# Reshaping a minibinder against a DUF1735 domain-containing protein

Our target was a DUF1735 domain-containing protein from Chitinophagaceae.

Target sequence: MKFNKILSVVAAALVMCSCEKSEIDPALDLRPEVPVMITNATEFRPDPTVTTSLSGDNKITITLAIPEGSGRKIAEITRIAASTSYTKIQSGGSTGFYSATPIPVNGTSFTYNTSISEYFSKFPVSASNPAAKANTELALRLYFLVKLDDGTELVSMPVRVLVLA

Starting binder, 66 residues: NEEFERFYRYVQRYYDQMRSEEAKRLAEEWLRELRERVAGMRDLSSKQLSRYMYKNFLQFLHQLRQ

This is the structural model for those sequences.
Amino acid sequence: MKFNKILSVVAAALVMCSCEKSEIDPALDLRPEVPVMITNATEFRPDPTVTTSLSGDNKITITLAIPEGSGRKIAEITRIAASTSYTKIQSGGSTGFYSATPIPVNGTSFTYNTSISEYFSKFPVSASNPAAKANTELALRLYFLVKLDDGTELVSMPVRVLVLA
Amino acid sequence: NEEFERFYRYVQRYYDQMRSEEAKRLAEEWLRELRERVAGMRDLSSKQLSRYMYKNFLQFLHQLRQ
Repeated sequence: MKFNKILSVVAAALVMCSCEKSEIDPALDLRPEVPVMITNATEFRPDPTVTTSLSGDNKITITLAIPEGSGRKIAEITRIAASTSYTKIQSGGSTGFYSATPIPVNGTSFTYNTSISEYFSKFPVSASNPAAKANTELALRLYFLVKLDDGTELVSMPVRVLVLA
Repeated sequence: NEEFERFYRYVQRYYDQMRSEEAKRLAEEWLRELRERVAGMRDLSSKQLSRYMYKNFLQFLHQLRQ
């Protein structure tokens, strides 16, 4: 259930407290990393969740954005990993990724389109990656390596894919 | 986990400002799930883990705005 009224109050408080972030958590840099948001997420567990359906077209759509006020743009999506941890997306090379071909963006937002069929063609069904099932998330989450126009590389939040009936 | 407990205190004051019991319940569930999630993360440094939790919080709040 979405609560737009509540979010407005909380969002304002968070904006006002961004200066206080360094006071509360000394492990954070004074210049925090530009956040990559999953703006079409519909659920949160605790990673951002996008939905697809078995009865529909099986499309998986993921929209990534950085704040327009950051002064930066996404130059490209360098690679995408399907994994249970950050290890793969942080690794080198080009083998074993969901996508290793850079995708040019040159903007603050990007929409990635894939599908249940593409997911299993790249990572076949197995005991650790079971077939898609209604009301069940895919076993592997999608991680995006995002390269900004200044050359900075950021790793997205893991994207959870929930399969609906 | 010491990093999670510091993060929890950071979030606590905003958490108390929520006007709806449903929003508070969602935030409580989210924090419980986050604690479990980060407890299983062995592939991040303490600094990376703190950044993950902060970004997770921003994402959570964005979704509440929906």

All the structures and binding changes here were computer predictions, not laboratory measurements.

## Ser50 to Phe, His62 to Gln, Arg65 to Leu

We began in the binder's third helix, where His62 lay against target Met37 and Thr39, while Ser50 and Arg65 only grazed target Ala27 and Leu7, respectively. The variant was predicted to lose affinity, so the starting design remained our reference, the best design so far. No reliable pose emerged, and we could not single out one substitution.

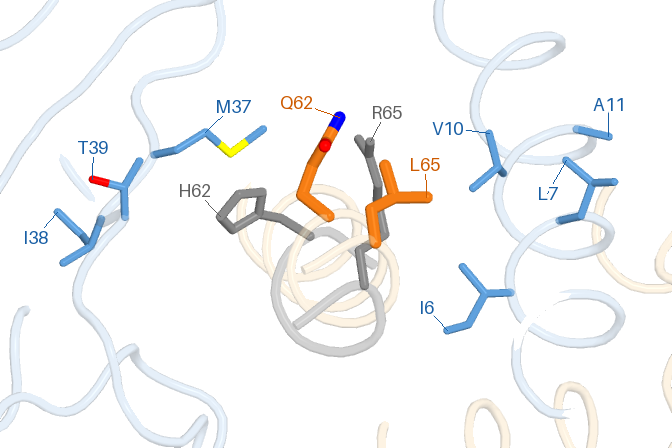
Binder Arg65 to Leu and His62 to Gln, with old side chains gray, new ones orange, and target residues including Leu7, Met37 and Thr39 blue. The close-ups each come from a single predicted structure, whose polar contacts are dashed; the text goes by what most predictions agree on, which may be fewer bonds.

## Phe60 to Gln

Binder Phe60 rested on target Phe44. Predicted affinity for the glutamine variant fell sharply. Its placement was uncertain, but a polar amide was probably a poor replacement for one aromatic ring against another.

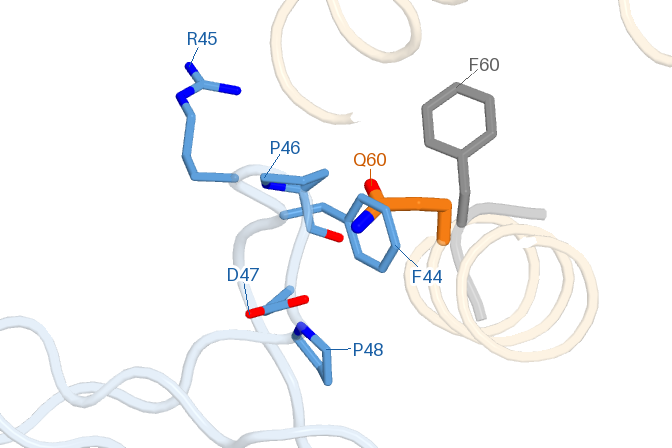
Binder Phe60 to Gln, overlaid on the reference pose, with target Phe44 and Pro46.

## Glu29 to Leu, Tyr52 to Lys, Gln66 to Arg

Binder Tyr52 hydrogen-bonded to target Asp47 and packed against Tyr86, Met157 and Pro158. Binder Glu29 had no lasting contact, and Gln66 brushed target Asn4 and Thr39. The modelled variant engaged the target far less strongly than the reference did. With no dependable pose, we could only suspect the loss of the well-connected tyrosine.

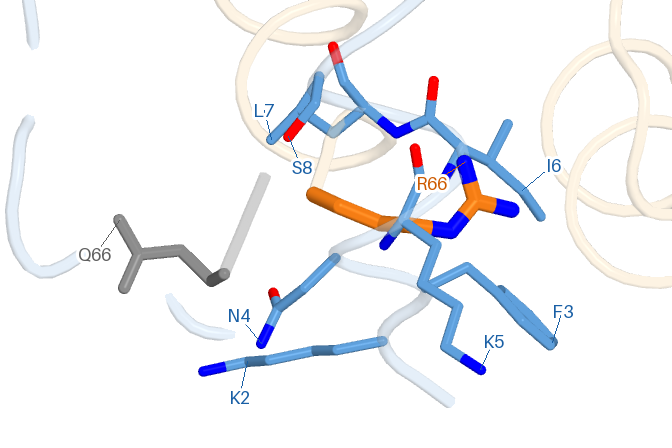
Binder Gln66 to Arg, overlaid on the reference pose, with target Lys2 through Ser8.

## Asp43 to Ser

From a binder loop, Asp43 hydrogen-bonded to the backbone of target Tyr86 and Thr87 and leaned on Tyr86. In this model, serine appeared to leave the binder worse at binding. The pose was unresolved; a shorter, uncharged side chain may have held that backbone less well.

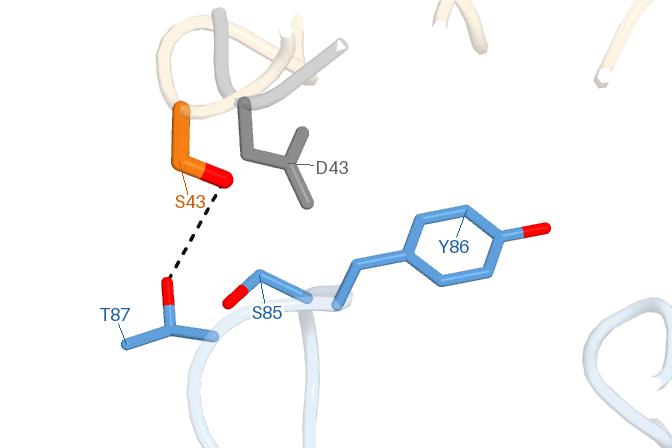
Binder Asp43 to Ser, with target Ser85, Tyr86 and Thr87.

## Arg37 to Trp, Arg51 to Asn, Gln59 to Asn

Binder Arg37 touched target Pro46 and formed a salt bridge with Asp47, close to the like-charged Arg141. Binder Arg51 had no stable partner, while Gln59 nestled among target Met37, Ile38, Phe44 and Pro48 and hydrogen-bonded to the Ile38 backbone. The variant lost much of its predicted affinity and had no convincing pose. Asparagine might have fallen short of that backbone, though the tryptophan's bulk was another suspect.

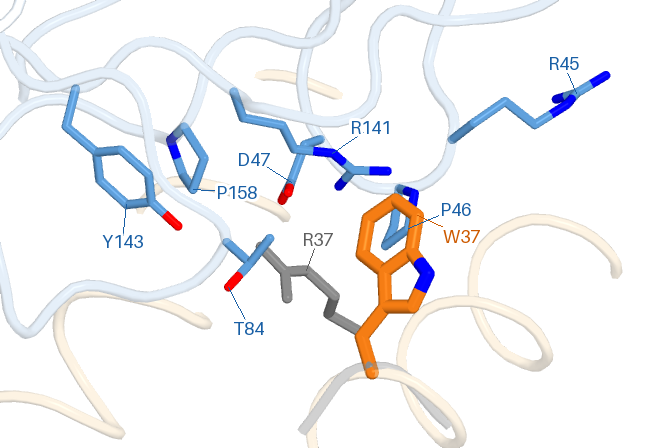
Binder Arg37 to Trp, overlaid on the reference pose, with target Pro46, Asp47 and Arg141.

## Gln48 to Arg

In the binder's third helix, Gln48 hydrogen-bonded to target Gln90. Predicted affinity for the arginine variant dropped steeply. We had no trustworthy geometry, but arginine is longer and its side chain cannot accept a hydrogen bond, which may have spoiled the amide pairing.

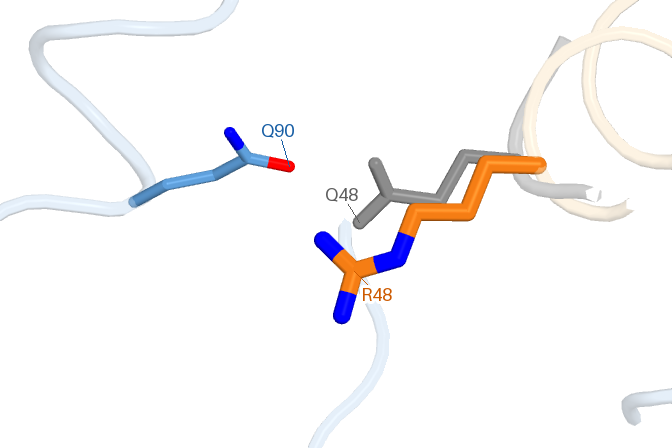
Binder Gln48 to Arg, overlaid on the reference pose, with target Gln90.

## Arg37 to Lys

This step changed only the binder arginine beside target Pro46 and Asp47. The lysine variant was predicted to engage the target far less strongly than the reference did, and it found no clear pose. Positive charge alone was apparently not enough.

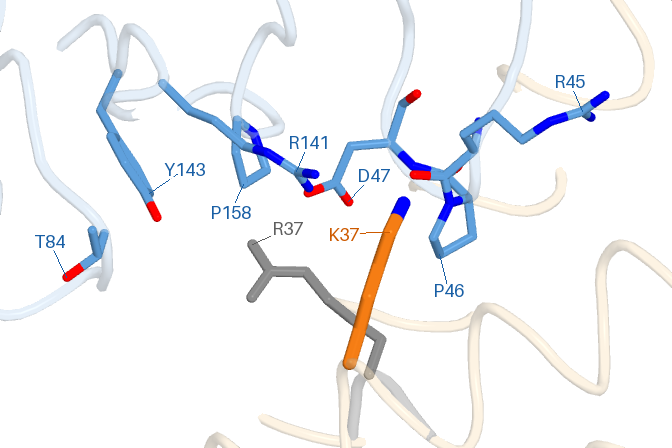
Binder Arg37 to Lys, overlaid on the reference pose, with target Pro46, Asp47 and Arg141.

## Met18 to Tyr, Ser20 to Val, Asn56 to Phe

Binder Met18 had no regular partner, and Ser20 skimmed target Ile6. Binder Asn56 sat against target Phe44, Pro46 and Met157, hydrogen-bonding to the Pro46 backbone. In this model, the substitutions left the binder much worse at binding. The pose was uncertain, but phenylalanine could not supply that hydrogen bond and may have crowded the site.

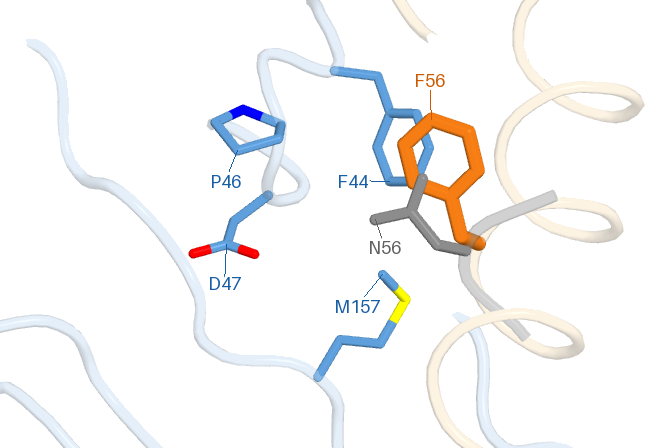
Binder Asn56 to Phe, with target Phe44, Pro46, Asp47 and Met157.

## Glu33 to Ser

On the binder's second helix, Glu33 lay along target Arg45 and Pro46 and made a salt bridge with the arginine. The serine variant suffered a large loss of predicted affinity. No pose could be trusted, but serine presumably lacked both the charge and the reach for Arg45.

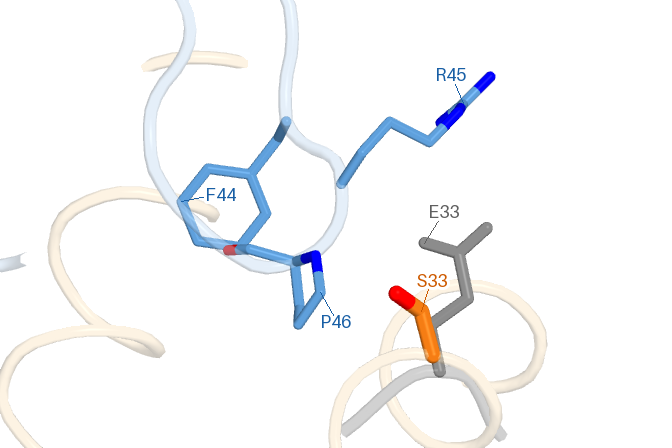
Binder Glu33 to Ser, overlaid on the reference pose, with target Phe44, Arg45 and Pro46.

## Leu34 to Asn, Asp43 to Ser, Asn56 to Glu

Binder Leu34 and Asn56 both met target Pro46, and Asp43 held the backbone of target Tyr86 and Thr87. Predicted affinity went far down, with no settled pose. The serine alone had cost less, suggesting further harm from putting a polar residue or a charge beside Pro46.

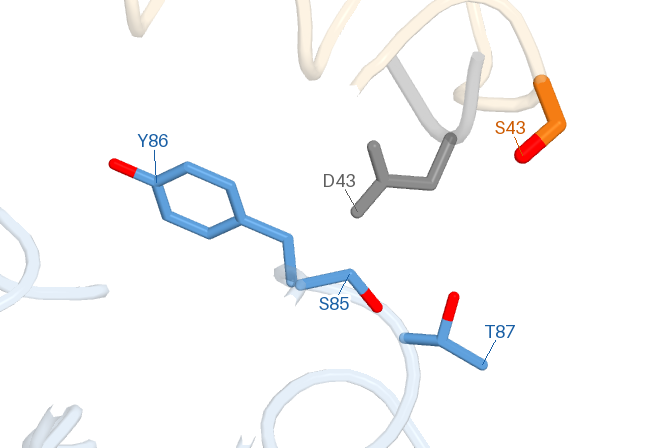
Binder Asp43 to Ser, overlaid on the reference pose, with target Ser85, Tyr86 and Thr87.

## Tyr54 to His

Tyr54, in the binder's third helix, made no sustained target contact. The modelled histidine variant engaged the target far more strongly than the reference did, and it became the new reference.

Histidine found no steady partner either, but the pose shifted. Binder Leu26 reached target Phe44, Met41 reached Tyr86, and Trp30 traded Phe44 for Arg45. Binder Arg37 left target Pro46, and Asp43 released the Thr87 backbone. The benefit seemed indirect, and the contacts did not explain why histidine produced it.

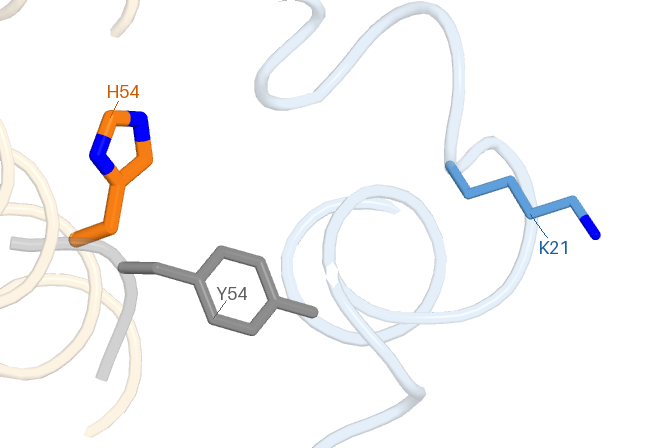
Binder Tyr54 to His, with target Lys21.

## Arg37 to Lys, with His54 in place

Binder Arg37 still paired with target Asp47, near Arg141. In this model, lysine again left the binder much worse at binding, without a reliable pose. Perhaps its compact charged tip fitted poorly between those opposite charges.

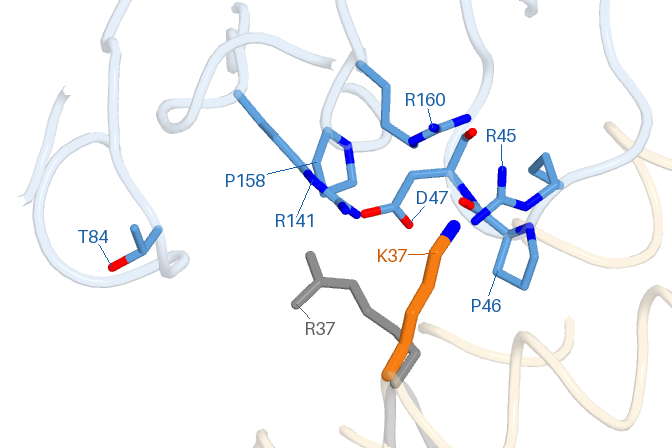
Binder Arg37 to Lys, overlaid on the reference pose, with target Asp47, Arg141 and Arg160.

## Arg37 to Ile, Arg51 to Ser, Lys55 to Asn

Binder Arg37 was bridged to target Asp47. Binder Arg51 and Lys55 both formed salt bridges with the target's Glu33, and Lys55 also touched Met157. The variant gained predicted affinity and took over as the reference.

Binder Ile37 packed on target Pro46, Ser51 hydrogen-bonded to target Glu33, and Asn55 lay against target Pro35 and Met157 while bonding to the Val36 backbone. As the pose moved, the binder's own Glu33 picked up target Arg160, and Asp43 bonded to target Ser85 and the Thr87 backbone. Better packing and less repulsion near target Arg141 may have outweighed the lost salt bridges, but no substitution was isolated.

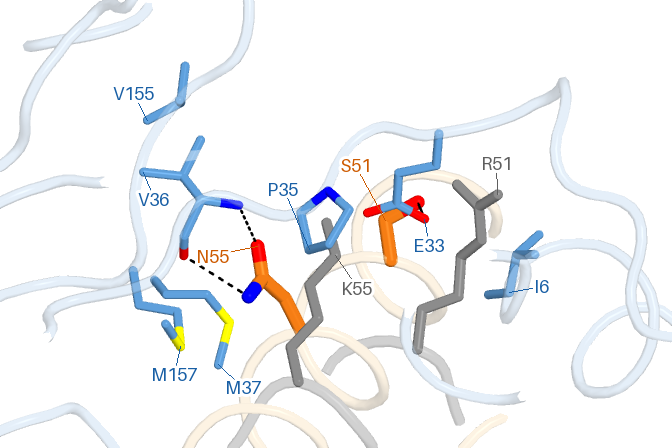
Binder Lys55 to Asn and Arg51 to Ser, with target Glu33, Pro35, Val36 and Met157.

## Tyr10 to Glu, Ala27 to Gly, His54 to Tyr

None of these binder residues had a persistent target contact. Predicted affinity went up, and this variant became the reference.

The pose shifted again, and the restored Tyr54 now packed against target Leu14, Arg31 and Pro32. Binder Glu10 grazed target Ala13, Gly27 had no steady partner, and His62 gained target Thr39. Tyrosine's value may have depended on the pose, although the other substitutions could equally have earned the gain.

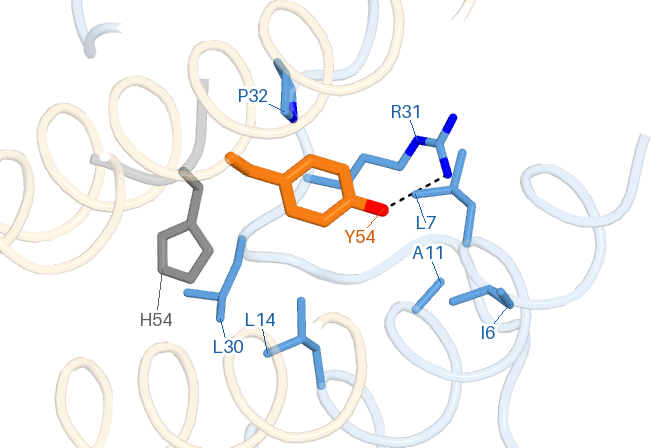
Binder His54 to Tyr, with target Leu14, Arg31 and Pro32.

## Arg19 to Asn, Ser51 to Arg, Tyr52 to Arg

Binder Arg19 had no steady partner, Ser51 now brushed target Leu30 and Pro32, and Tyr52 lay against target Tyr86 and Asp47, hydrogen-bonding to the latter. The modelled variant engaged the target far less strongly than the reference did, and its pose was unclear. As with lysine earlier, a flexible positive side chain may not have replaced the ring at position 52, though neither was tested alone.

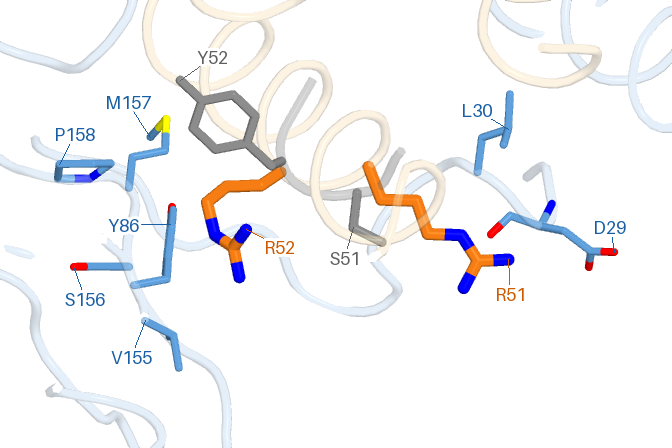
Binder Tyr52 to Arg and Ser51 to Arg, overlaid on the reference pose, with target Leu30, Tyr86 and Met157.

## Tyr14 to Ile, Trp30 to Met, Gln48 to Leu

Binder Tyr14 touched target Ile6, Trp30 covered Arg45 and Pro46, and Gln48 bonded to Gln90. In this model, the substitutions left the binder far worse at binding. Without a credible pose, we could not separate the loss of aromatic surface from leucine's inability to hydrogen-bond.

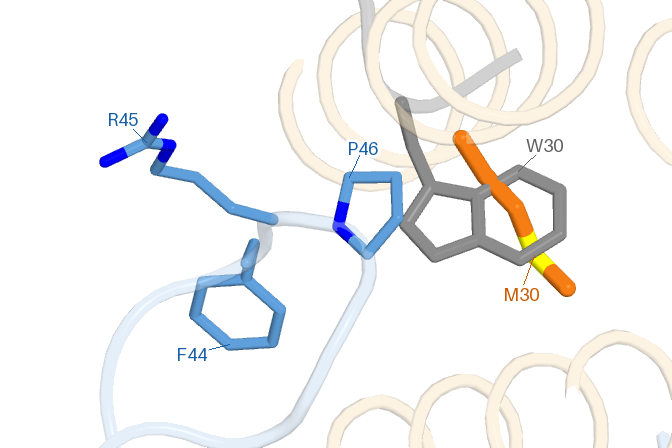
Binder Trp30 to Met, overlaid on the reference pose, with target Phe44, Arg45 and Pro46.

## Gln17 to Asp, Leu26 to Met, Glu33 to Pro

Binder Gln17 had no lasting contact, Leu26 rested on target Phe44, and Glu33 touched target Pro46 while bridging Arg45 and Arg160. The variant was predicted to lose a great deal of affinity and could not be placed reliably. Proline was the likeliest cause, since it removed the charge and could have kinked the helix.

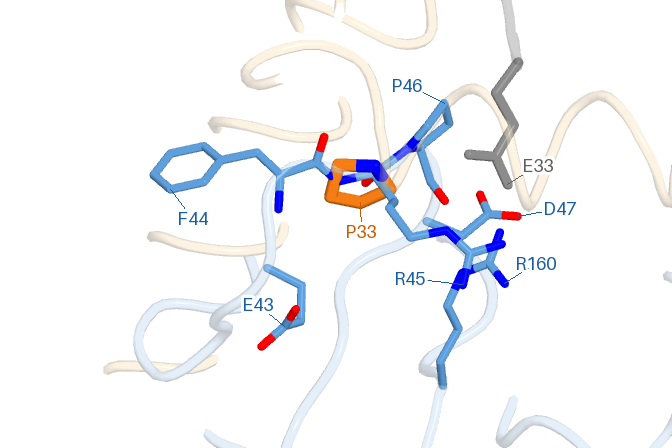
Binder Glu33 to Pro, overlaid on the reference pose, with target Arg45, Pro46 and Arg160.

## Glu10 to Val, Tyr14 to Glu, Gln17 to Val

In the binder's first helix, Glu10 grazed target Ala13, Tyr14 packed on target Ile6, and Gln17 had no regular partner. Predicted affinity went down. Binder Val10 only skimmed target Asp25, Ala27 and Leu28, neither Glu14 nor Val17 held a contact, and His62 lost target Thr39. The reduced packing may have accounted for the decline.

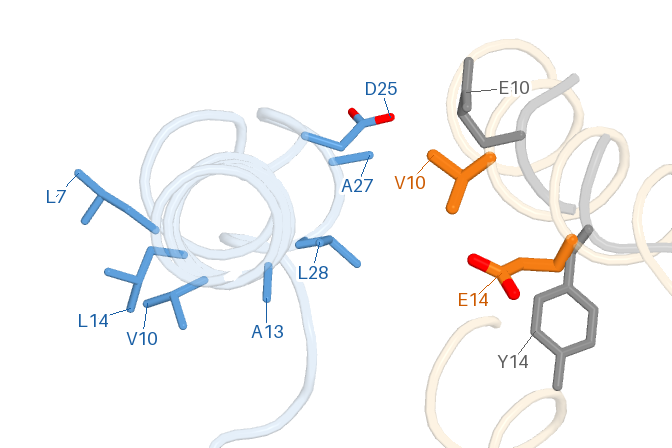
Binder Glu10 to Val and Tyr14 to Glu, with target Ala13, Asp25, Ala27 and Leu28.

## What this target asked of a binder

The best design came from the step that restored Tyr54. It carried Tyr10 to Glu, Ala27 to Gly, Arg37 to Ile, Arg51 to Ser and Lys55 to Asn, and it was predicted to bind far better than the start, with a confidently modelled interface.

Final binder: NEEFERFYREVQRYYDQMRSEEAKRLGEEWLRELREIVAGMRDLSSKQLSSYMYNNFLQFLHQLRQ

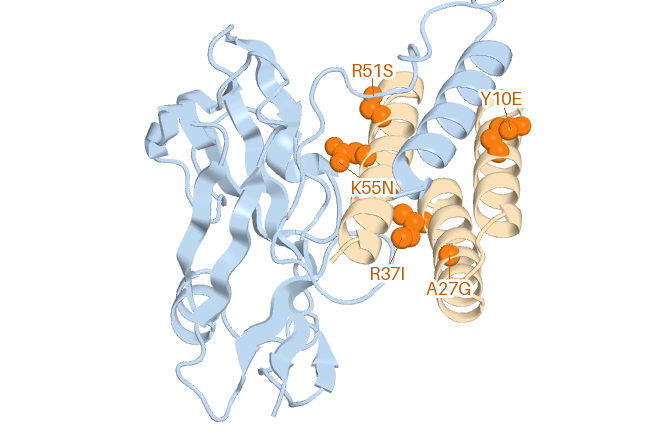
The final complex, with the target pale blue, the binder pale orange, and side chains that differ from the start as orange spheres.

The predictions favored nonpolar cover for the target loop around Phe44 and Pro46. Binder Leu26, Phe60 and Leu64 met the phenylalanine, while Trp30, Leu34 and Ile37 met the proline. Beside them, the model preferred an acid at binder position 33, facing target Arg45 and Arg160.

Around target Tyr86, it favored Asp43 for backbone hydrogen bonds, Gln48 for target Gln90, and Tyr52 for both packing and a bond to target Asp47. Further along the binder's third helix, the amides of Asn55, Asn56, Gln59 and Gln63 bonded to target backbone, while Leu58 and His62 covered target Met37. Position 54 was less clear-cut, with tyrosine packing against the target only in the later pose.

The clearest things to avoid, each tested alone, were serine at binder position 33 or 43, lysine at 37, arginine at 48 and glutamine at 60. Overall, the predictions favored close nonpolar packing and well-placed hydrogen bonds, with a negative charge where the binder faced target Arg45 and Arg160.